A tyrosine on one of the target's helices offered its broad ring to the binder, with a proline-containing loop on one side and charged helical residues on the other. The target was an ABM domain-containing protein from the Parcubacteria group, and the binder a 65-residue helical miniprotein. All structures and binding effects described here were computed, not measured.

Target sequence: MIHKLAQFTVREGKLDSAESAIRAFVSAVKASEPDTVIYAAFKKPDGYSFVHIMSFRDEEAERRHRLSEHAKLFTSALYPLCVEPPSFVDLALIGSNTDSIV

Starting binder: SFSEWMEKIFKELERKSGSPESKKIVKREKKAKKKYKDDEEAYEDFLYDMSPKVLYYLARAEEEQ

Computed backbone of the complex, before any changes:
């Protein structure tokens, strides 16, 4: 199981475009990525900063996700709207109340 | 292919921007292409890891035109 954290902040005046792209992307992941166990997109209280939490069944699931056409569309739409390049961090699971990500 | 798409993005950045940040990004891709010439997956991983920066800085360069 592979776990990742993505963080980014959207420029003023670009929120509607960014959130539309995020919603379309999450829908595409839900529809076409059965081996992406978690993809959850959150907005922080400032209204401009975002956190995405991801869990992939294995390396092949993660590669299918990141090499997908919908990921290309999403990154092409979102990254230009950010105040700086988005950041990604690998996470190690310490514990979970659900078995789905273990 | 993903690699072909990303290589076009790096070439566009090189063409449209002479900034220090853009020059570093382009230089790193040229080194990685040589380093991973016999390892397609490693090269794809590098390109993916660089995609936030290269797409961001290309967008900034296009806004200045």
């Amino acid at each position: 199981m592979i776990h990742k954290l993505a963080q980014f902040t959207v420029r003023e005046g670009k929120l509607d475009s960014a959130e539309s792209a995020i919603r379309a992307f999450v829908s595409a992941v839900k529809a076409s990525e059965p081996d992406t166990v978690i993809y959850a997109a959150f907005k922080k209280p400032d209204g401009y900063s975002f956190v995405h939490i991801m869990s992939f069944r294995d390396e092949e699931a993660e590669r299918r996700h990141r090499l997908s056409e919908h990921a290309k569309l999403f990154t092409s739409a979102l990254y230009p709207l950010c105040v700086e390049p988005p950041s990604f961090v690998d996470l190690a699971l310490i514990g979970s109340n659900t078995d789905s990500i273990v | 292919s993903f690699s072909e798409w990303m290589e076009k993005i790096f070439k566009e950045l090189e063409r449209k921007s002479g900034s220090p940040e853009s020059k570093k990004i382009v230089k790193r891709e040229k080194k990685a292409k040589k380093k991973y010439k016999d390892d397609e997956e490693a090269y794809e991983d590098f390109l993916y890891d660089m995609s936030p920066k290269v797409l961001y800085y290309l967008a900034r360069a296009e806004e200045e035109q």

That tyrosine, the target's Y79, lay against P52 and L55 of the binder's third helix. This helix supplied most of the interface, reaching from the target's R63 and R66 to its R11, while the binder's first helix added F2 and W5. Each trial modified the working design, meaning the best one so far.

## Trial 1: Y56->W

The binder's Y56 lay along the target loop at V83, E84 and P85, hydrogen bonding to the V83 backbone. Y56->W was predicted to boost binding greatly and entered the working design. Tryptophan kept the packing, extended it to the target's C82 and moved the hydrogen bond to that residue's backbone. Its larger ring probably covered the loop better while still offering a donor.

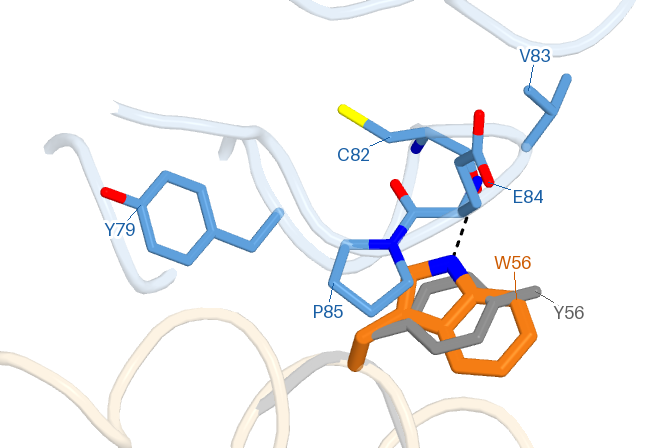
Y56->W beside target residues Y79 and C82 to P85, with the old side chain gray, the new one orange and the target's residues blue. In every panel, a dashed line is a polar contact in that particular model; the description keeps to bonds found in a majority of the models.

## Trial 2: F10->Y, G18->T, E44->D

Binder residues F10 and G18 had no steady target contact, while E44 formed a salt bridge with the target's R63. The variant was expected to be a weaker binder and was dropped. Y10 and T18 stayed off the interface, and D44 only grazed the target's R63 and R66. Aspartate's shorter reach may have mattered, but its effect was not isolated.

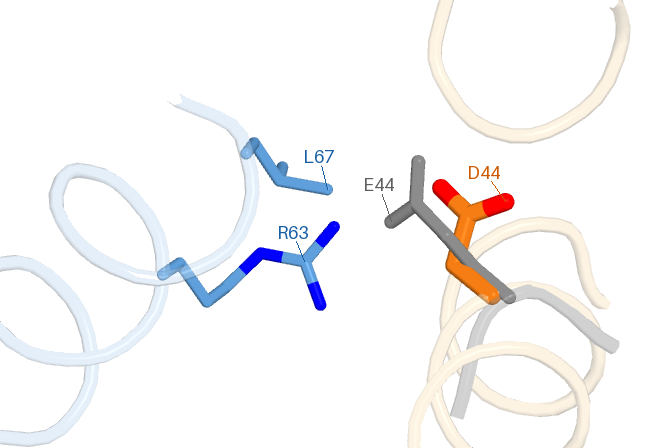
E44->D beside the target's R63 and L67.

## Trial 3: F2->Y, E44->D, W56->F

The binder's F2 rested on the target's L67, E44 paired with its R63, and W56 covered its loop. These substitutions together were predicted to diminish binding. Y2 kept its contact, and this time D44 held the salt bridge. F56, having no side-chain donor, lost the bond to the target's C82, a plausible cost even though the binder's R60 took up that backbone and packed against the target's R11.

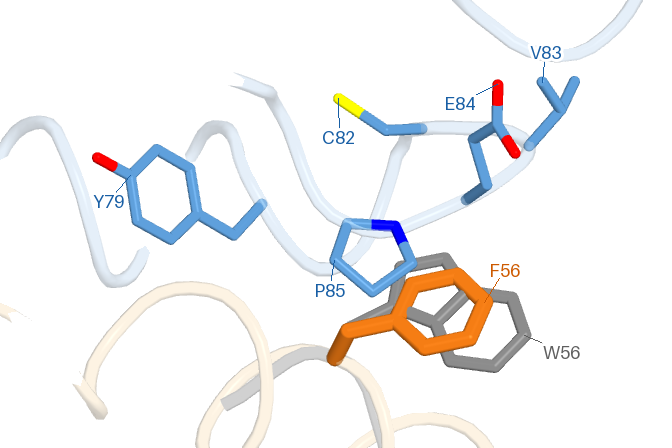
W56->F beside the target's Y79 and C82 to P85.

## Trial 4: S51->L

S51, on the binder's third helix, only brushed the target's Y79. Leucine left predicted binding essentially unchanged, so serine stayed. L51 did pack against the target's T75, but an added contact need not bring a net gain.

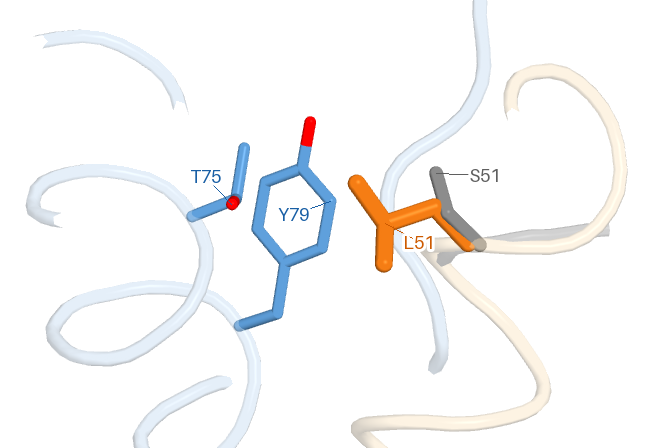
S51->L near the target's T75 and Y79.

## Trial 5: Y48->F

The binder's Y48 leaned on the target's R66. Removing its hydroxyl made no real difference in the prediction, and tyrosine was retained. F48 packed in the same way, suggesting that the hydroxyl contributed little.

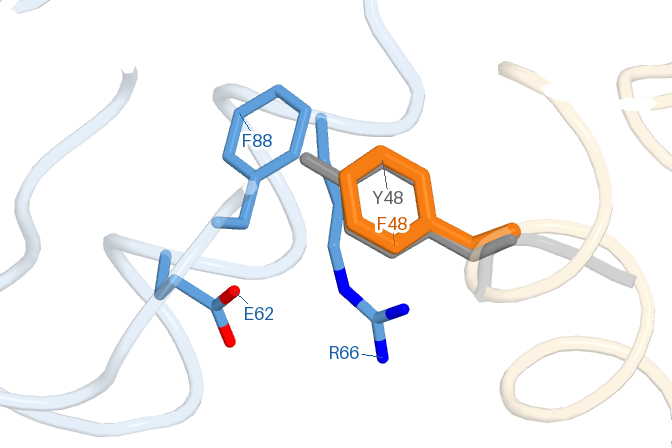
Y48->F among the target's E62, R66 and F88.

## Trial 6: G18->T, D45->Y, Y48->A

G18 sat in a binder loop without steady target contact, D45 formed salt bridges with the target's R63 and R66, and Y48 packed on that same R66. The combination came out ahead in the prediction, and all three substitutions joined the working design.

Y45 hydrogen bonded to the backbone of the target's E59, and T18 remained off the interface. A48 scarcely reached the target's R66, which now paired with the binder's D49. Removing one ring may have made room for the other and for the new pairing, though no single substitution could be credited.

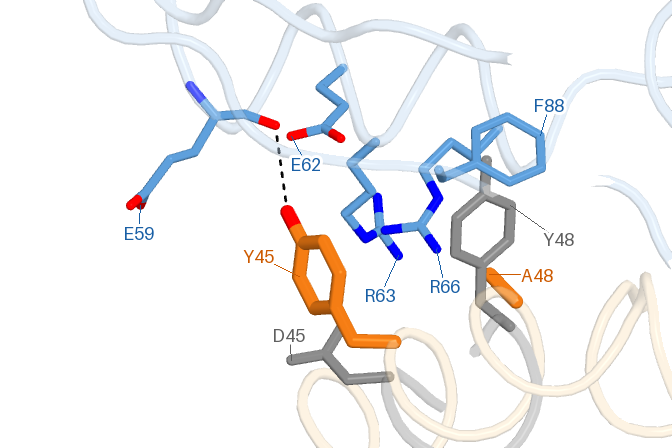
D45->Y and Y48->A near the target's E59, E62, R63, R66 and F88.

## Trial 7: F2->Y, W5->Y, E63->Q

The binder's F2 and W5 packed against the target's L67 and K72 respectively, and its E63 formed a salt bridge with the target's R11. This set was expected to reduce affinity and was discarded. Both tyrosines kept their partners, but neutral Q63 only skimmed the target's R11 and P80, and the binder's R60 lost its hydrogen bond to the P80 backbone. Loosening this end of the helix was one possible cause.

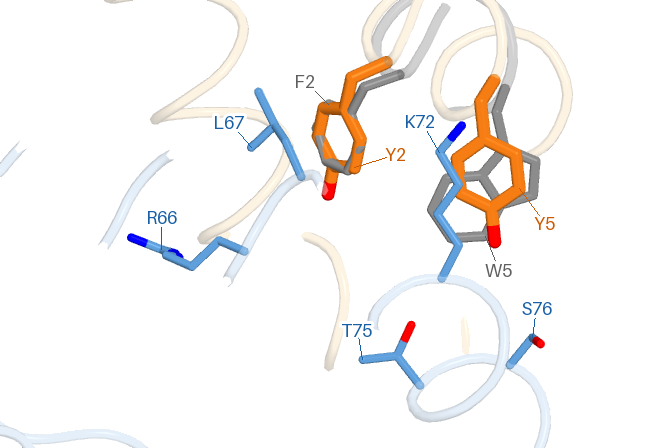
F2->Y and W5->Y near the target's R66, L67, K72, T75 and S76.

## Trial 8: R28->K, Y45->D, W56->F

R28, on the binder's second helix, had no steady target contact, whereas Y45 and W56 bonded to the target backbone at E59 and C82. The variant was predicted to bind worse.

K28 stayed off the interface, and D45 paired with the target's R63 while the binder's E44 lost that bridge. The binder's A48 backbone gained a bond to the target's R66, and R60 shifted as in trial 3. These gains apparently did not repay the lost bonds from Y45 and W56.

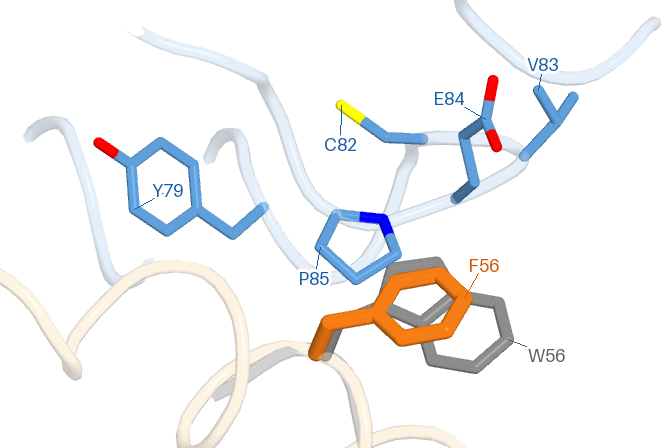
W56->F against the target's Y79 and C82 to P85.

## Trial 9: P52->M

The binder's P52 nestled against the target's Y79 and F88. Methionine came out behind in the prediction, although it kept both contacts and also reached the target's P86. The contacts did not explain this; perhaps proline's compact, rigid ring suited the spot better than a flexible chain.

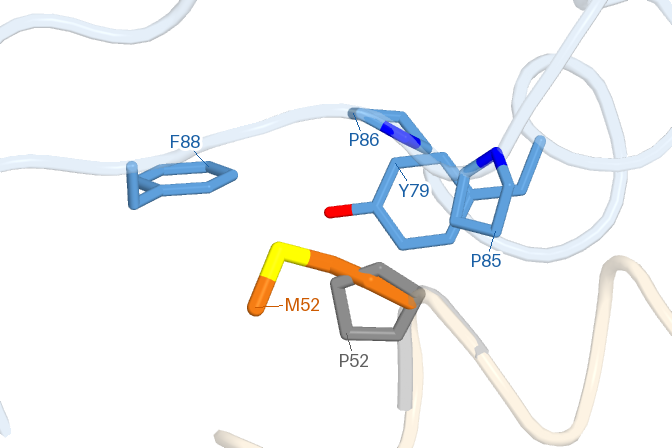
P52->M among the target's Y79, P85, P86 and F88.

## Trial 10: E44->R, Y45->L, A48->K

The binder's E44 paired with the target's R63 and touched its L67, Y45 bonded to its E59 backbone, and A48 grazed its R66. These substitutions were predicted to diminish binding sharply. No reliable bound arrangement emerged, so new contacts could not be assigned. Repulsion between the added positive charges and the target's arginines was a reasonable suspect.

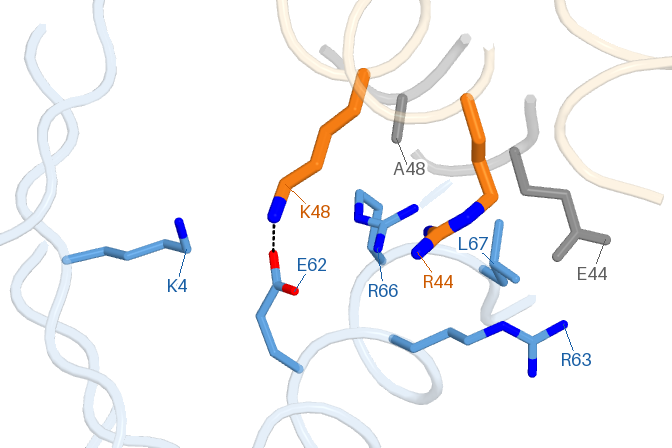
E44->R and A48->K near the target's K4, E62, R63, R66 and L67.

## Trial 11: P52->R

The binder's P52, still against the target's Y79 and F88, next became arginine. This was expected to give a weaker binder. R52 kept the aromatic contacts but brought positive charge close to the target's R66, and the binder's Y45 left the target's E59 for R66. Repulsion may have contributed, though the methionine result suggested that losing proline was itself costly.

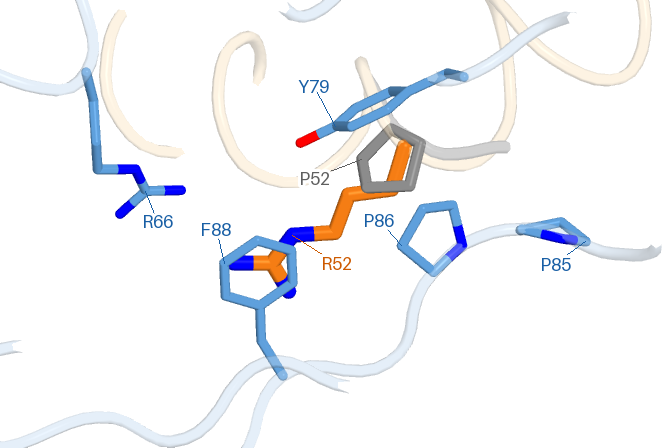
P52->R among the target's R66, Y79, P85, P86 and F88.

## Trial 12: W56->N

The binder's W56 spanned the target's C82 to P85 and bonded to the C82 backbone. With asparagine, the design was predicted to bind far worse. N56 bonded to the target backbone at Y79 and C82, and the binder's Y57 settled on the target's P85, but packing on C82 and V83 vanished. Hydrogen bonds apparently could not replace a broad ring.

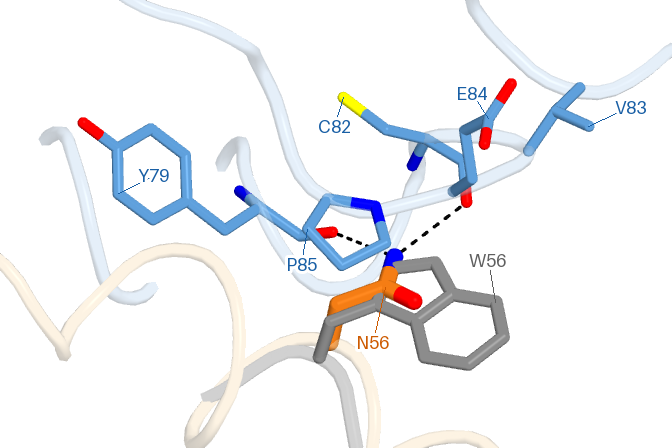
W56->N beside the target's Y79 and C82 to P85.

## Trial 13: Y45->L, Y57->N, R60->H

The binder's Y45 and R60 bonded to the target backbone at E59 and P80, with R60 also near the target's R11, while Y57 brushed its P85. The variant fell far behind in the prediction. L45 only grazed the target's R66, and neither N57 nor H60 made steady contact. Losing backbone bonds at both ends of the interface probably outweighed any relief of repulsion from R11.

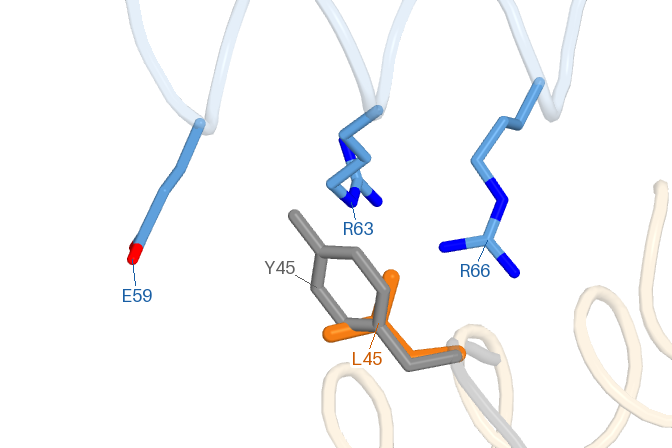
Y45->L near the target's E59, R63 and R66.

## Trial 14: A48->E

The binder's A48 made only glancing contact with the target's R66. Glutamate was expected to reduce affinity greatly. E48 packed on that arginine and formed a salt bridge with it, but the binder's Y45 lost its bond to the target's E59, E44 left the target's L67, and E41 moved away from the target's E60. The new pair seemed to come at its neighbours' expense.

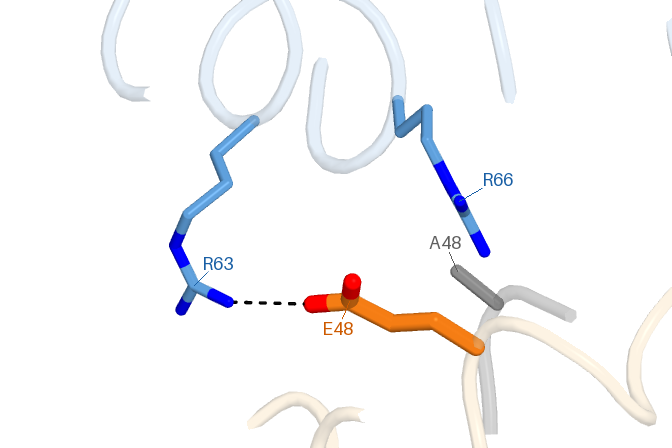
A48->E near the target's R63 and R66.

## Trial 15: W5->E

W5, on the binder's first helix, lay against the target's K72. The substitution was predicted to diminish binding severely. Despite its complementary charge, E5 hardly touched the lysine, suggesting that a ring against the hydrocarbon part of K72 was worth more than an opposite charge nearby.

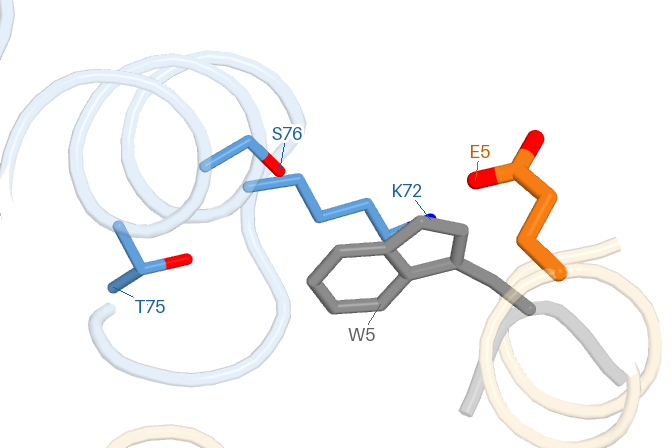
W5->E near the target's K72, T75 and S76.

## Trial 16: A59->I

The binder's A59 packed against the target's P80. Isoleucine was expected to make a much weaker binder, and no trustworthy pose was found. Its branched side chain may have been too bulky for this close approach.

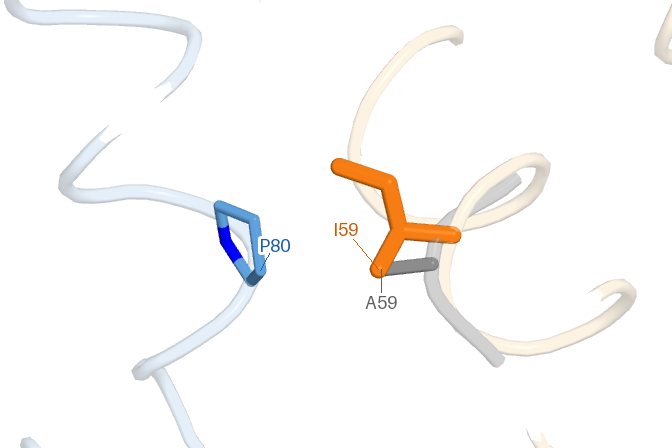
A59->I beside the target's P80.

## The final design

The best design overall came from trial 6 and carried G18->T, D45->Y, Y48->A and Y56->W. It was predicted to bind far better than the start, with a confidently modelled interface.

Final binder: SFSEWMEKIFKELERKSTSPESKKIVKREKKAKKKYKDDEEAYEYFLADMSPKVLWYLARAEEEQ

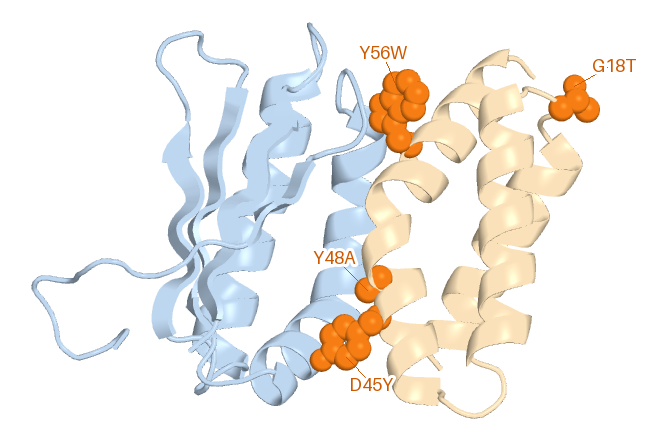
The final complex, with the target pale blue, the binder pale orange and side chains that differ from the start as orange spheres.

## What the target wanted

The predictions favored a large aromatic with a hydrogen-bond donor at binder position 56, covering the target's C82 to P85. They also favored compact residues nearby, proline at 52 against the target's Y79 and F88 and alanine at 59 against its P80, along with tryptophan at 5 against its K72.

Around the target's R63 and R66, the favored binder combined acidic E44 and D49 with Y45 and a small A48. At the other end, it retained R60 for the target's P80 backbone and E63 for its R11, although these were changed only in combinations. The binder's F2, K53 and L55 completed the packing.

The predictions argued against long side chains at 52, bulk at 59, small polar replacements for either interface tryptophan and, less certainly, added positive charge near the target's arginines. Even a new salt bridge was disfavored at 48, where it came with the loss of neighbouring contacts.